Side-chain swaps in a minibinder against a ParE-like toxin

The target is a ParE-like toxin domain-containing protein from Vibrionaceae.

Target sequence, possibly a single domain: MGKHLSIKIGNLPRTFKKSLSGMPPEIAKKARNITQQIASGTPTGEFEAKRLTINRKVLSFKIGSRYRMLMAETPNGIEPWMCCSHEDYNKIYMRISTS

Starting binder: MLSARARERMRAYVEELARRFRGDPEAERVLEEARRAVERGDFDRFVVRLALATVLAQPDLDPLEIARSLAEVDEEVERIEEEERRAQ

A model of the two together, with the target as the first chain:
Amino acid sequence: MGKHLSIKIGNLPRTFKKSLSGMPPEIAKKARNITQQIASGTPTGEFEAKRLTINRKVLSFKIGSRYRMLMAETPNGIEPWMCCSHEDYNKIYMRISTS
Amino acid sequence: MLSARARERMRAYVEELARRFRGDPEAERVLEEARRAVERGDFDRFVVRLALATVLAQPDLDPLEIARSLAEVDEEVERIEEEERRAQ
Repeated sequence: MGKHLSIKIGNLPRTFKKSLSGMPPEIAKKARNITQQIASGTPTGEFEAKRLTINRKVLSFKIGSRYRMLMAETPNGIEPWMCCSHEDYNKIYMRISTS
Repeated sequence: MLSARARERMRAYVEELARRFRGDPEAERVLEEARRAVERGDFDRFVVRLALATVLAQPDLDPLEIARSLAEVDEEVERIEEEERRAQ
């Protein structure tokens, strides 16, 4: 999915920013850096982005081993949605129904 | 920092979702975490917990609709806090 941000970096969603305030500073910095690189045209595949099975409009980005960042797909591109711990992400991911 | 009025409104949001998502253990657990965030005055964690509970319970919802609903919650709580500051 070669998507670009649907919003400007200076206008990131409040929910996304609030999720970063609860993260270690280095994780928040990496999340912002990935977002800025996507805004500059870097393909999401460079960051091993994956679509959530439970909701195919959500892209997940690995930020170190313990955190994930989620972005929502829109007709105009992708928008940062929230950053969460790997533990919280696993709750969502483990809901994948195999049958 | 969060007023009692704001916490009461936030608690109402949690209870509405708890009723709607009854029977979903993971969403109920995340909503309990949101309730505890309200009692601690941790608005950021409250918002994130509401978002997670909704994604868990309603995976077919458009993520942007979820984000819009949470932005409305954010704005309403900010209006309450502004009103409380003016009343002091």

All structures and binding effects here are inferred by computation, not observed in experiments.

Suppose the first round changes the binder's aspartate 24 to glutamine, glutamate 26 to serine and arginine 49 to lysine. What happens to binding? It is predicted to decrease, so the starting design remains the reference, the best design so far and the one each new swap is made on. Before the swaps, binder Asp24 forms a salt bridge with target Arg95, binder Arg49 forms one with target Asp88, and binder Glu26 grazes target Lys91 and Arg95. The variant cannot be placed reliably on the target. Weaker charge pairing is a plausible cause, but no swap can be singled out.

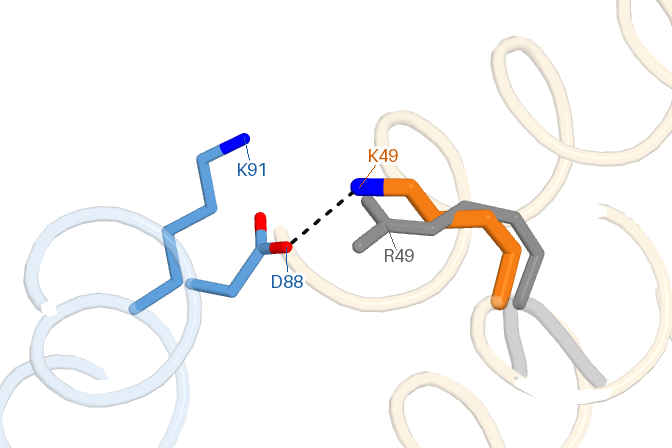
Binder arginine 49 to lysine, with the old side chain gray, the new one orange, and target Asp88 and Lys91 blue. Each close-up shows one of several predicted models, with close polar atoms joined by dashes; the text counts only contacts that most of the models share.

Does changing alanine 51 to isoleucine reduce the binder's hold on the target? Yes, the predicted hold is reduced. Ala51, in the binder's third helix, only brushes target Met82, and with isoleucine the binding arrangement becomes uncertain. The larger, branched side chain may not fit among its present neighbours.

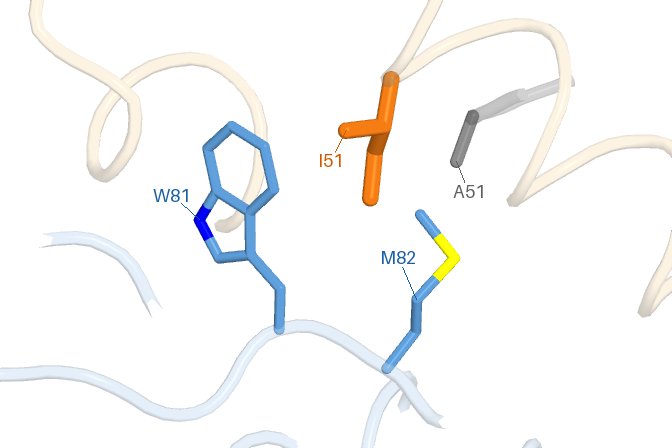
Binder alanine 51 to isoleucine, beside target Trp81 and Met82.

Is binding lower or higher after changing the binder's aspartate 24 to phenylalanine? Lower, by prediction. This loop aspartate pairs with target Arg95, and the variant has no dependable placement. Phenylalanine cannot form a salt bridge, and neither can the glutamine tried earlier, which suggests that the negative charge is useful here.

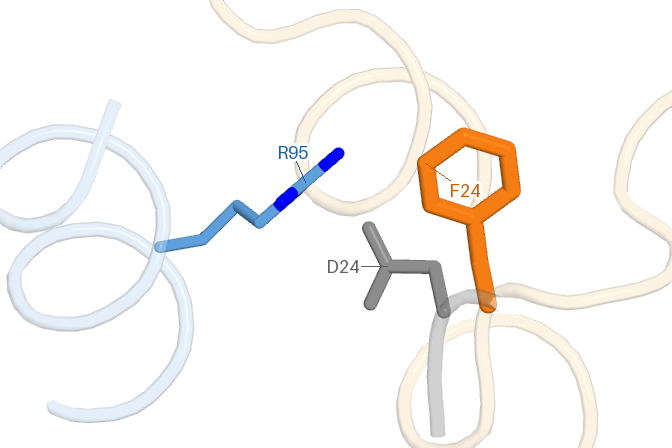
Binder aspartate 24 to phenylalanine, beside target Arg95.

Is it fair to say that a binder with aspartate 44 changed to glutamate, valine 48 to arginine and proline 63 to phenylalanine outperforms the reference? No, it is predicted to underperform. In the reference, binder Asp44 rests against target Lys18, pairs with its charge and hydrogen-bonds to target Ser21. Binder Val48 lies against target Ser19, and binder Pro63 against target Val58 and Ala72. The new contacts cannot be read with confidence. Arginine might be repelled by target Lys18, or phenylalanine might crowd the proline's site, but this round cannot separate the effects.

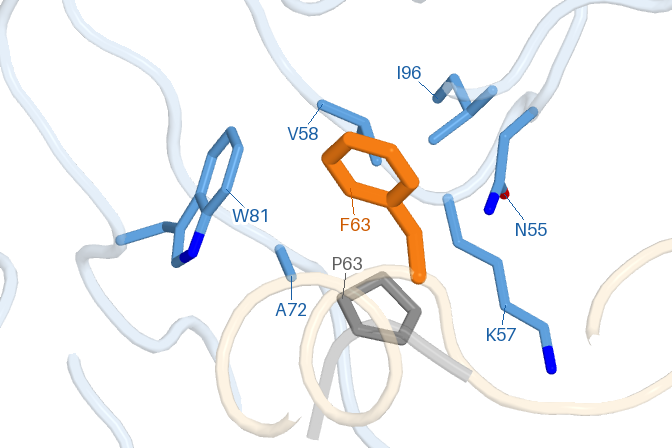
Binder proline 63 to phenylalanine, among target Asn55, Lys57, Val58, Ala72, Trp81 and Ile96.

Does changing the binder's aspartate 74 to tyrosine improve or worsen binding? It worsens predicted binding. From the binder's fourth helix, Asp74 forms salt bridges with target Arg14 and Lys18. Tyrosine brings a bulky, neutral ring to this positive patch, and no convincing complex emerges, probably because the charge pairing is gone.

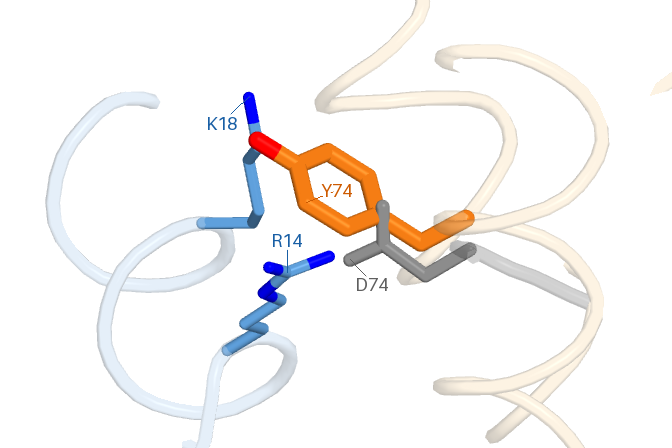
Binder aspartate 74 to tyrosine, beside target Arg14 and Lys18.

Suppose the binder's proline 59 goes to phenylalanine. What happens to binding? Computed binding decreases. Pro59 sits in a binder loop and leans on target Ile54, whereas the variant's position on the target is unresolved. Proline restricts the backbone, so it may hold the loop in a shape that phenylalanine does not maintain.

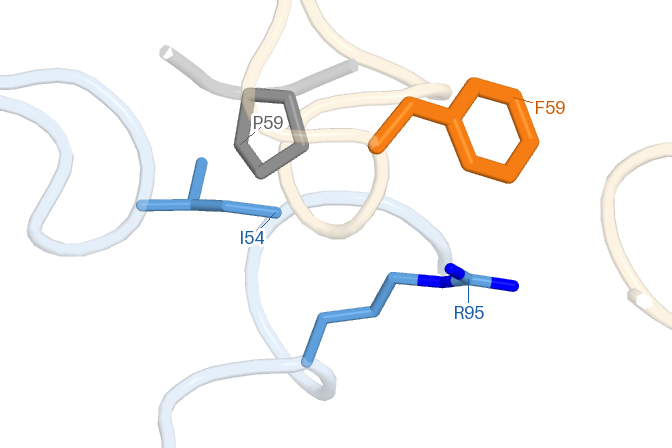
Binder proline 59 to phenylalanine, overlaid on the earlier design's pose near target Ile54 and Arg95.

Does changing aspartate 60 to glutamate loosen the binder's hold? No, the modelled hold becomes firmer, and this variant becomes the reference. Neither residue makes a lasting target contact from this loop position, and the swap keeps the charge while lengthening the side chain by one carbon. Elsewhere, binder Arg29 no longer sits close to the similarly charged target Lys91. That may ease repulsion, but contacts at the swapped position do not explain the gain.

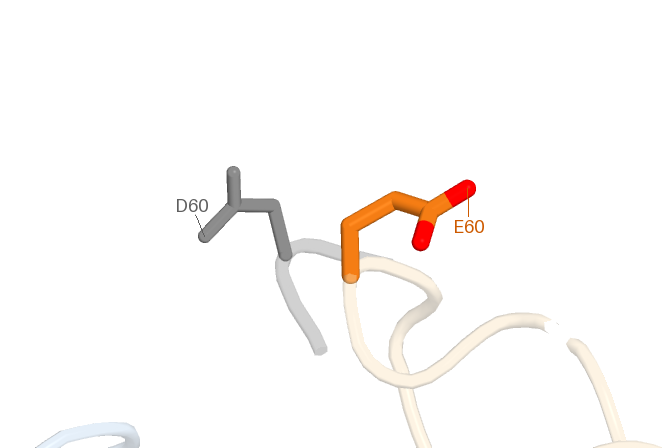
Binder aspartate 60 to glutamate, with no target residue near enough to be drawn.

With Glu60 now in the binder, is binding lower or higher after changing its alanine 51 to isoleucine? Much lower, by prediction. Ala51 has no persistent target contact in this reference, and the isoleucine variant again lacks a trustworthy placement. As before, the surrounding side chains may leave too little room for the added bulk.

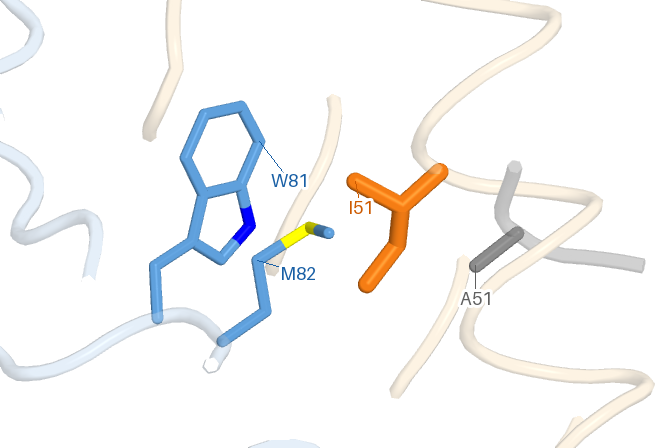
Binder alanine 51 to isoleucine, near target Trp81 and Met82.

Can we say that changing the binder's aspartate 74 to leucine beats the reference? No, it is expected to bind less well. Binder Asp74 lies against target Arg14 and pairs with both that arginine and target Lys18, while the leucine variant yields no clear bound arrangement. An aromatic and an aliphatic replacement have now both lost ground, which points to charge as the likely requirement.

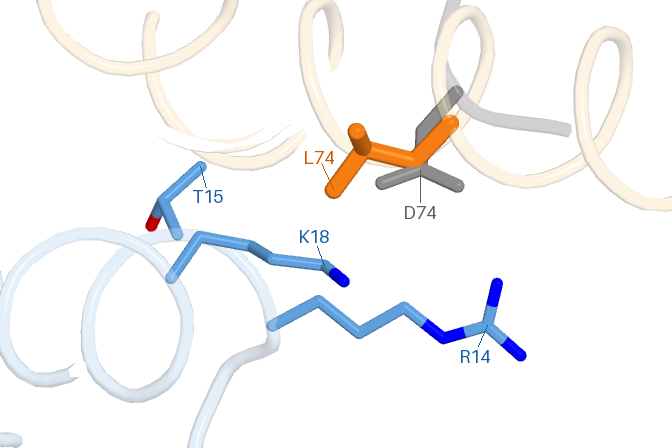
Binder aspartate 74 to leucine, beside target Arg14, Thr15 and Lys18.

Does changing the binder's phenylalanine 43 to isoleucine, aspartate 44 to leucine and leucine 64 to isoleucine improve or worsen binding? It greatly worsens predicted binding. Binder Phe43 and Asp44 both press against target Lys18, while binder Leu64 nestles against target Ala72, Thr74 and Glu79. The variant's contacts are too uncertain to describe. Leucine can supply neither the aspartate's salt bridge to that lysine nor its hydrogen bond to target Ser21, although either isoleucine could share the blame.

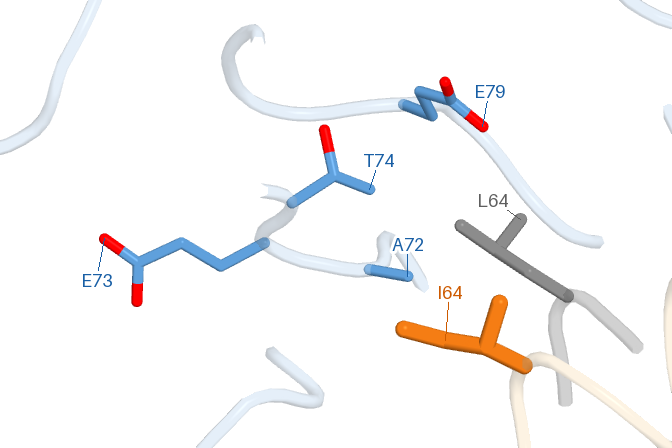
Binder leucine 64 to isoleucine, beside target Ala72, Glu73, Thr74 and Glu79.

Suppose the only swap is the binder's phenylalanine 43 to leucine. What happens to binding? It is predicted to increase, and Leu43 joins Glu60 in the reference. The phenylalanine rests on target Lys18, which the smaller leucine only skims. Meanwhile, binder Glu75 comes to lie against target Arg14, and binder Glu78 gains a salt bridge to target Lys18. Removing the ring may let the fourth helix settle more closely against this positive patch.

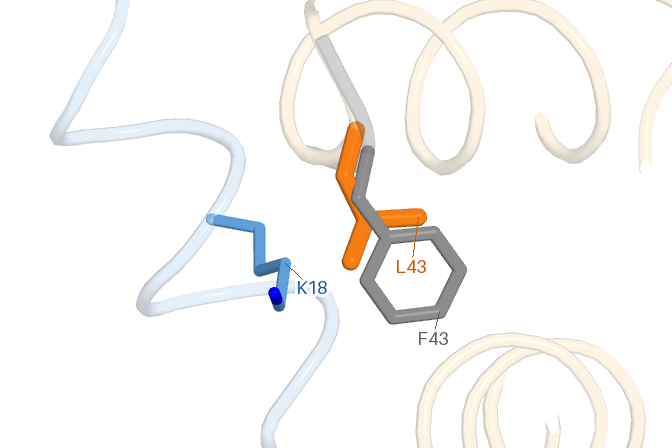
Binder phenylalanine 43 to leucine, beside target Lys18.

Does changing phenylalanine 46 to arginine reduce the binder's hold? Yes, the predicted hold falls sharply. Phe46, in the binder's third helix, has no consistent contact with the target, and the variant cannot be positioned with confidence, so contacts offer no explanation. Trading a hydrophobic ring for a charge may disturb the binder's own packing or bring repulsion from the target's lysines.

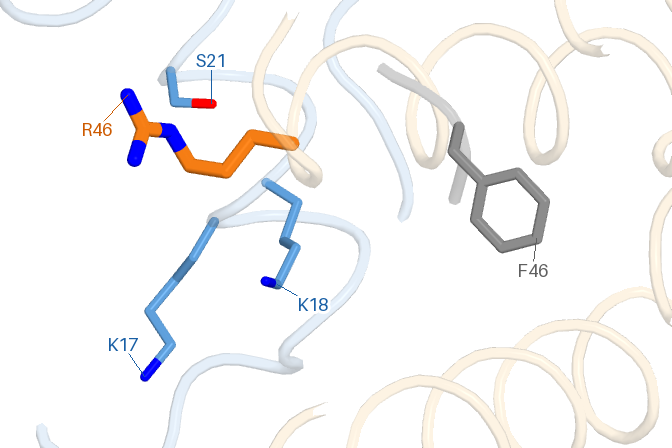
Binder phenylalanine 46 to arginine, overlaid on the earlier design's pose near target Lys17, Lys18 and Ser21.

Is binding lower or higher after changing the binder's valine 48 to serine? Far lower, as modelled. From the third helix, the valine fits against target Lys18 and Ser19, whereas serine keeps only a glancing contact with the latter. The small polar side chain appears to give up packing that nothing else in this variant replaces.

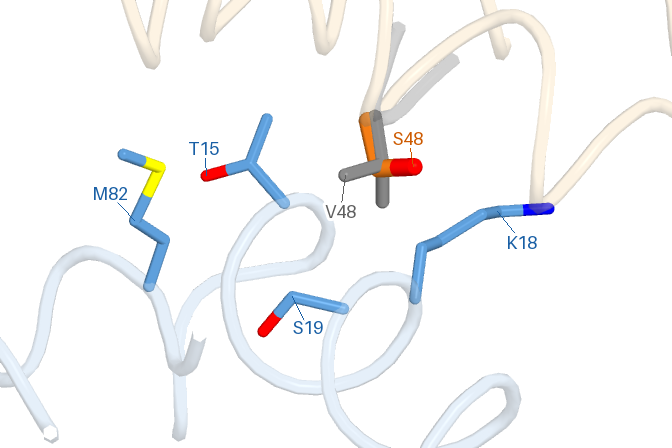
Binder valine 48 to serine, among target Thr15, Lys18, Ser19 and Met82.

Is it fair to say that changing the binder's valine 48 to serine, alanine 51 to isoleucine and valine 55 to alanine together outperforms the reference? Yes, it is predicted to bind better, and all three swaps carry forward. Binder Ser48 only brushes target Lys18 and Ser19. Binder Ile51, however, sits snugly against target Thr15 and Met82, where alanine hardly reached the methionine. Binder Ala55 keeps valine's contact with target Trp81 but gives up target Ile92.

Two of these swaps lost when tried alone, so their value seems to depend on context. All three lie along one face of the third helix, and smaller residues on either side may make room for isoleucine, which in turn replaces their lost packing. The credit belongs to the combination.

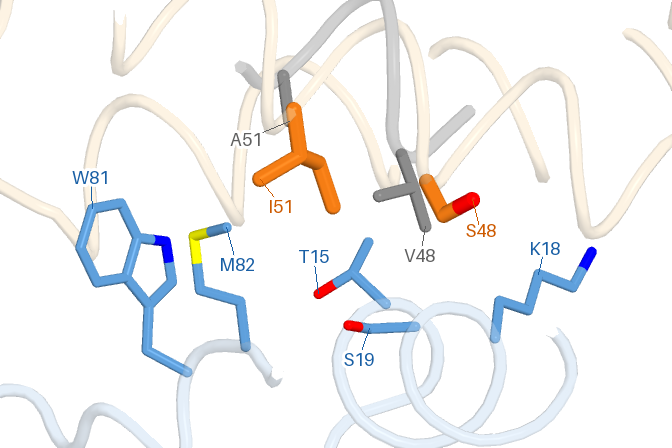
Binder valine 48 to serine and alanine 51 to isoleucine, among target Thr15, Lys18, Ser19, Trp81 and Met82.

Does changing the binder's isoleucine 51 to serine, alanine 55 to valine and alanine 67 to leucine improve or worsen binding? It worsens computed binding by a wide margin. In the reference, binder Ile51 meets target Thr15 and Met82, binder Ala55 meets target Trp81, and binder Ala67 just reaches target Thr15 and Trp81. No reliable complex is obtained after the swaps. They remove a central hydrophobic side chain and add bulk near the target's tryptophan, and either change could be responsible.

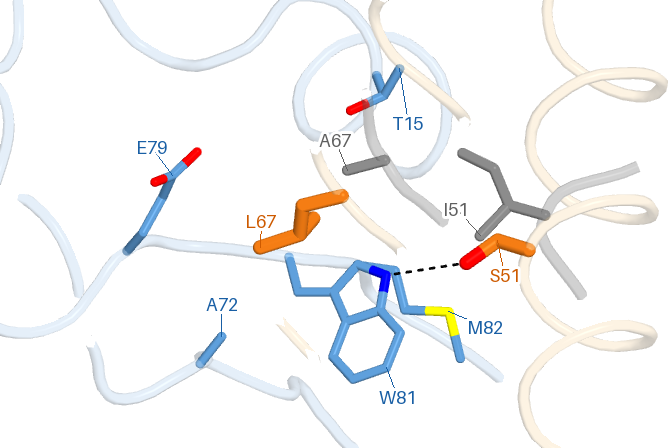
Binder isoleucine 51 to serine and alanine 67 to leucine, among target Thr15, Ala72, Glu79, Trp81 and Met82.

Suppose the binder's glutamate 75 goes to arginine. What happens to binding? Predicted binding increases, and Arg75 enters the reference. Both side chains lie against target Arg14 from the fourth helix, but arginine also puts two positive charges close together, so simple charge matching does not explain the result. Arginines can stack their flat ends, and the binder's nearby Asp74 and Glu78 may offset the repulsion, though this is conjecture.

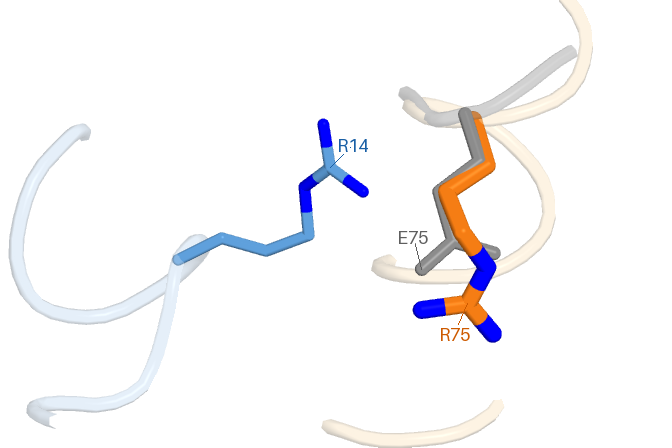
Binder glutamate 75 to arginine, beside target Arg14.

Does changing leucine 64 to serine weaken the binder's hold? Yes, the expected hold is much weaker, and the reference stands. The leucine, early in the fourth helix, covers target Ala72, Thr74 and Glu79, which serine scarcely reaches. Other contacts shift too: binder Ile66 loses target Trp81, binder Ala71 loses target Arg14, and binder Leu52 trades target Met82 for Ile92. A salt bridge gained between binder Arg49 and target Asp88 does not appear to compensate. The leucine probably helps to seat the whole helix.

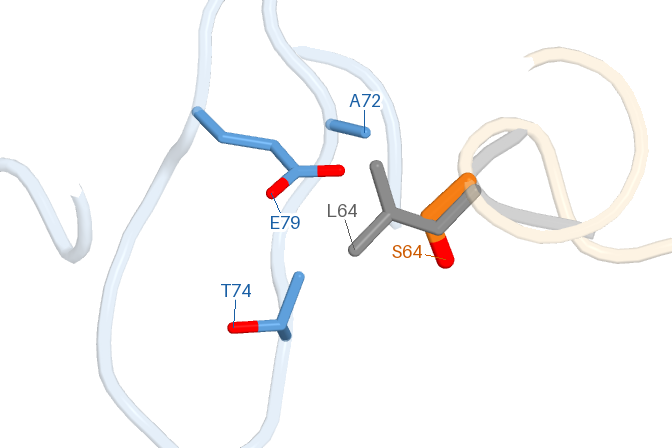
Binder leucine 64 to serine, beside target Ala72, Thr74 and Glu79.

The best design overall carries the swaps to Leu43, Ser48, Ile51, Ala55, Glu60 and Arg75. It is predicted to bind far better than the starting design, and its interface is modelled with confidence.

Final binder: MLSARARERMRAYVEELARRFRGDPEAERVLEEARRAVERGDLDRFVSRLILATALAQPELDPLEIARSLAEVDREVERIEEEERRAQ

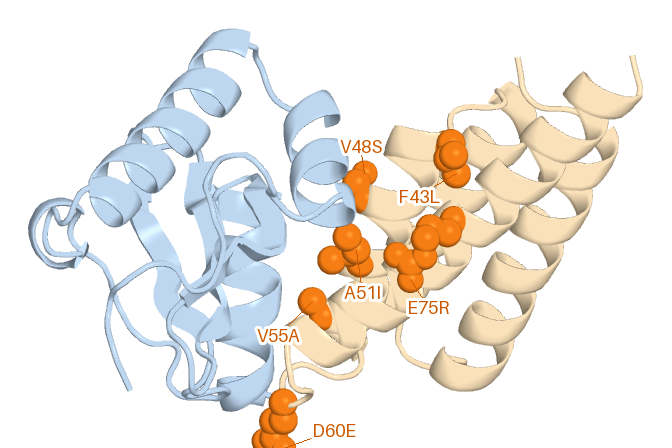
The whole final complex, with the target pale blue, the binder pale orange, and side chains that differ from the start as orange spheres.

Against this target, the predictions favor a hydrophobic centre flanked by acidic residues. Binder Val47, Ile51, Leu52, Ala55 and Ile66 together cover target Thr15, Trp81 and Met82, while binder Leu56 lies against target Lys91, Ile92 and Arg95. Binder Pro59, Pro63 and Leu64 extend this packing onto the target's loops and strands. Sizes appear to need matching as a set, since binder Ile51 is favored only in the combination with small residues at 48 and 55.

At the edges, the favored design sets binder Asp44, Asp74 and Glu78 against the patch formed by target Arg14 and Lys18, binder Asp24 against target Arg95, and binder Glu26 against target Lys91. Single swaps support the acids at 24 and 74 most directly. The predictions also prefer leucine to phenylalanine at binder position 43, along with glutamate at 60 and arginine at 75, the last two for unclear reasons. They disfavor replacing the binder's Asp24 or Asp74 with hydrophobic residues, putting phenylalanine at 59 or arginine at 46, shrinking Leu64 to serine, and introducing either Ser48 or Ile51 without adjusting its neighbours.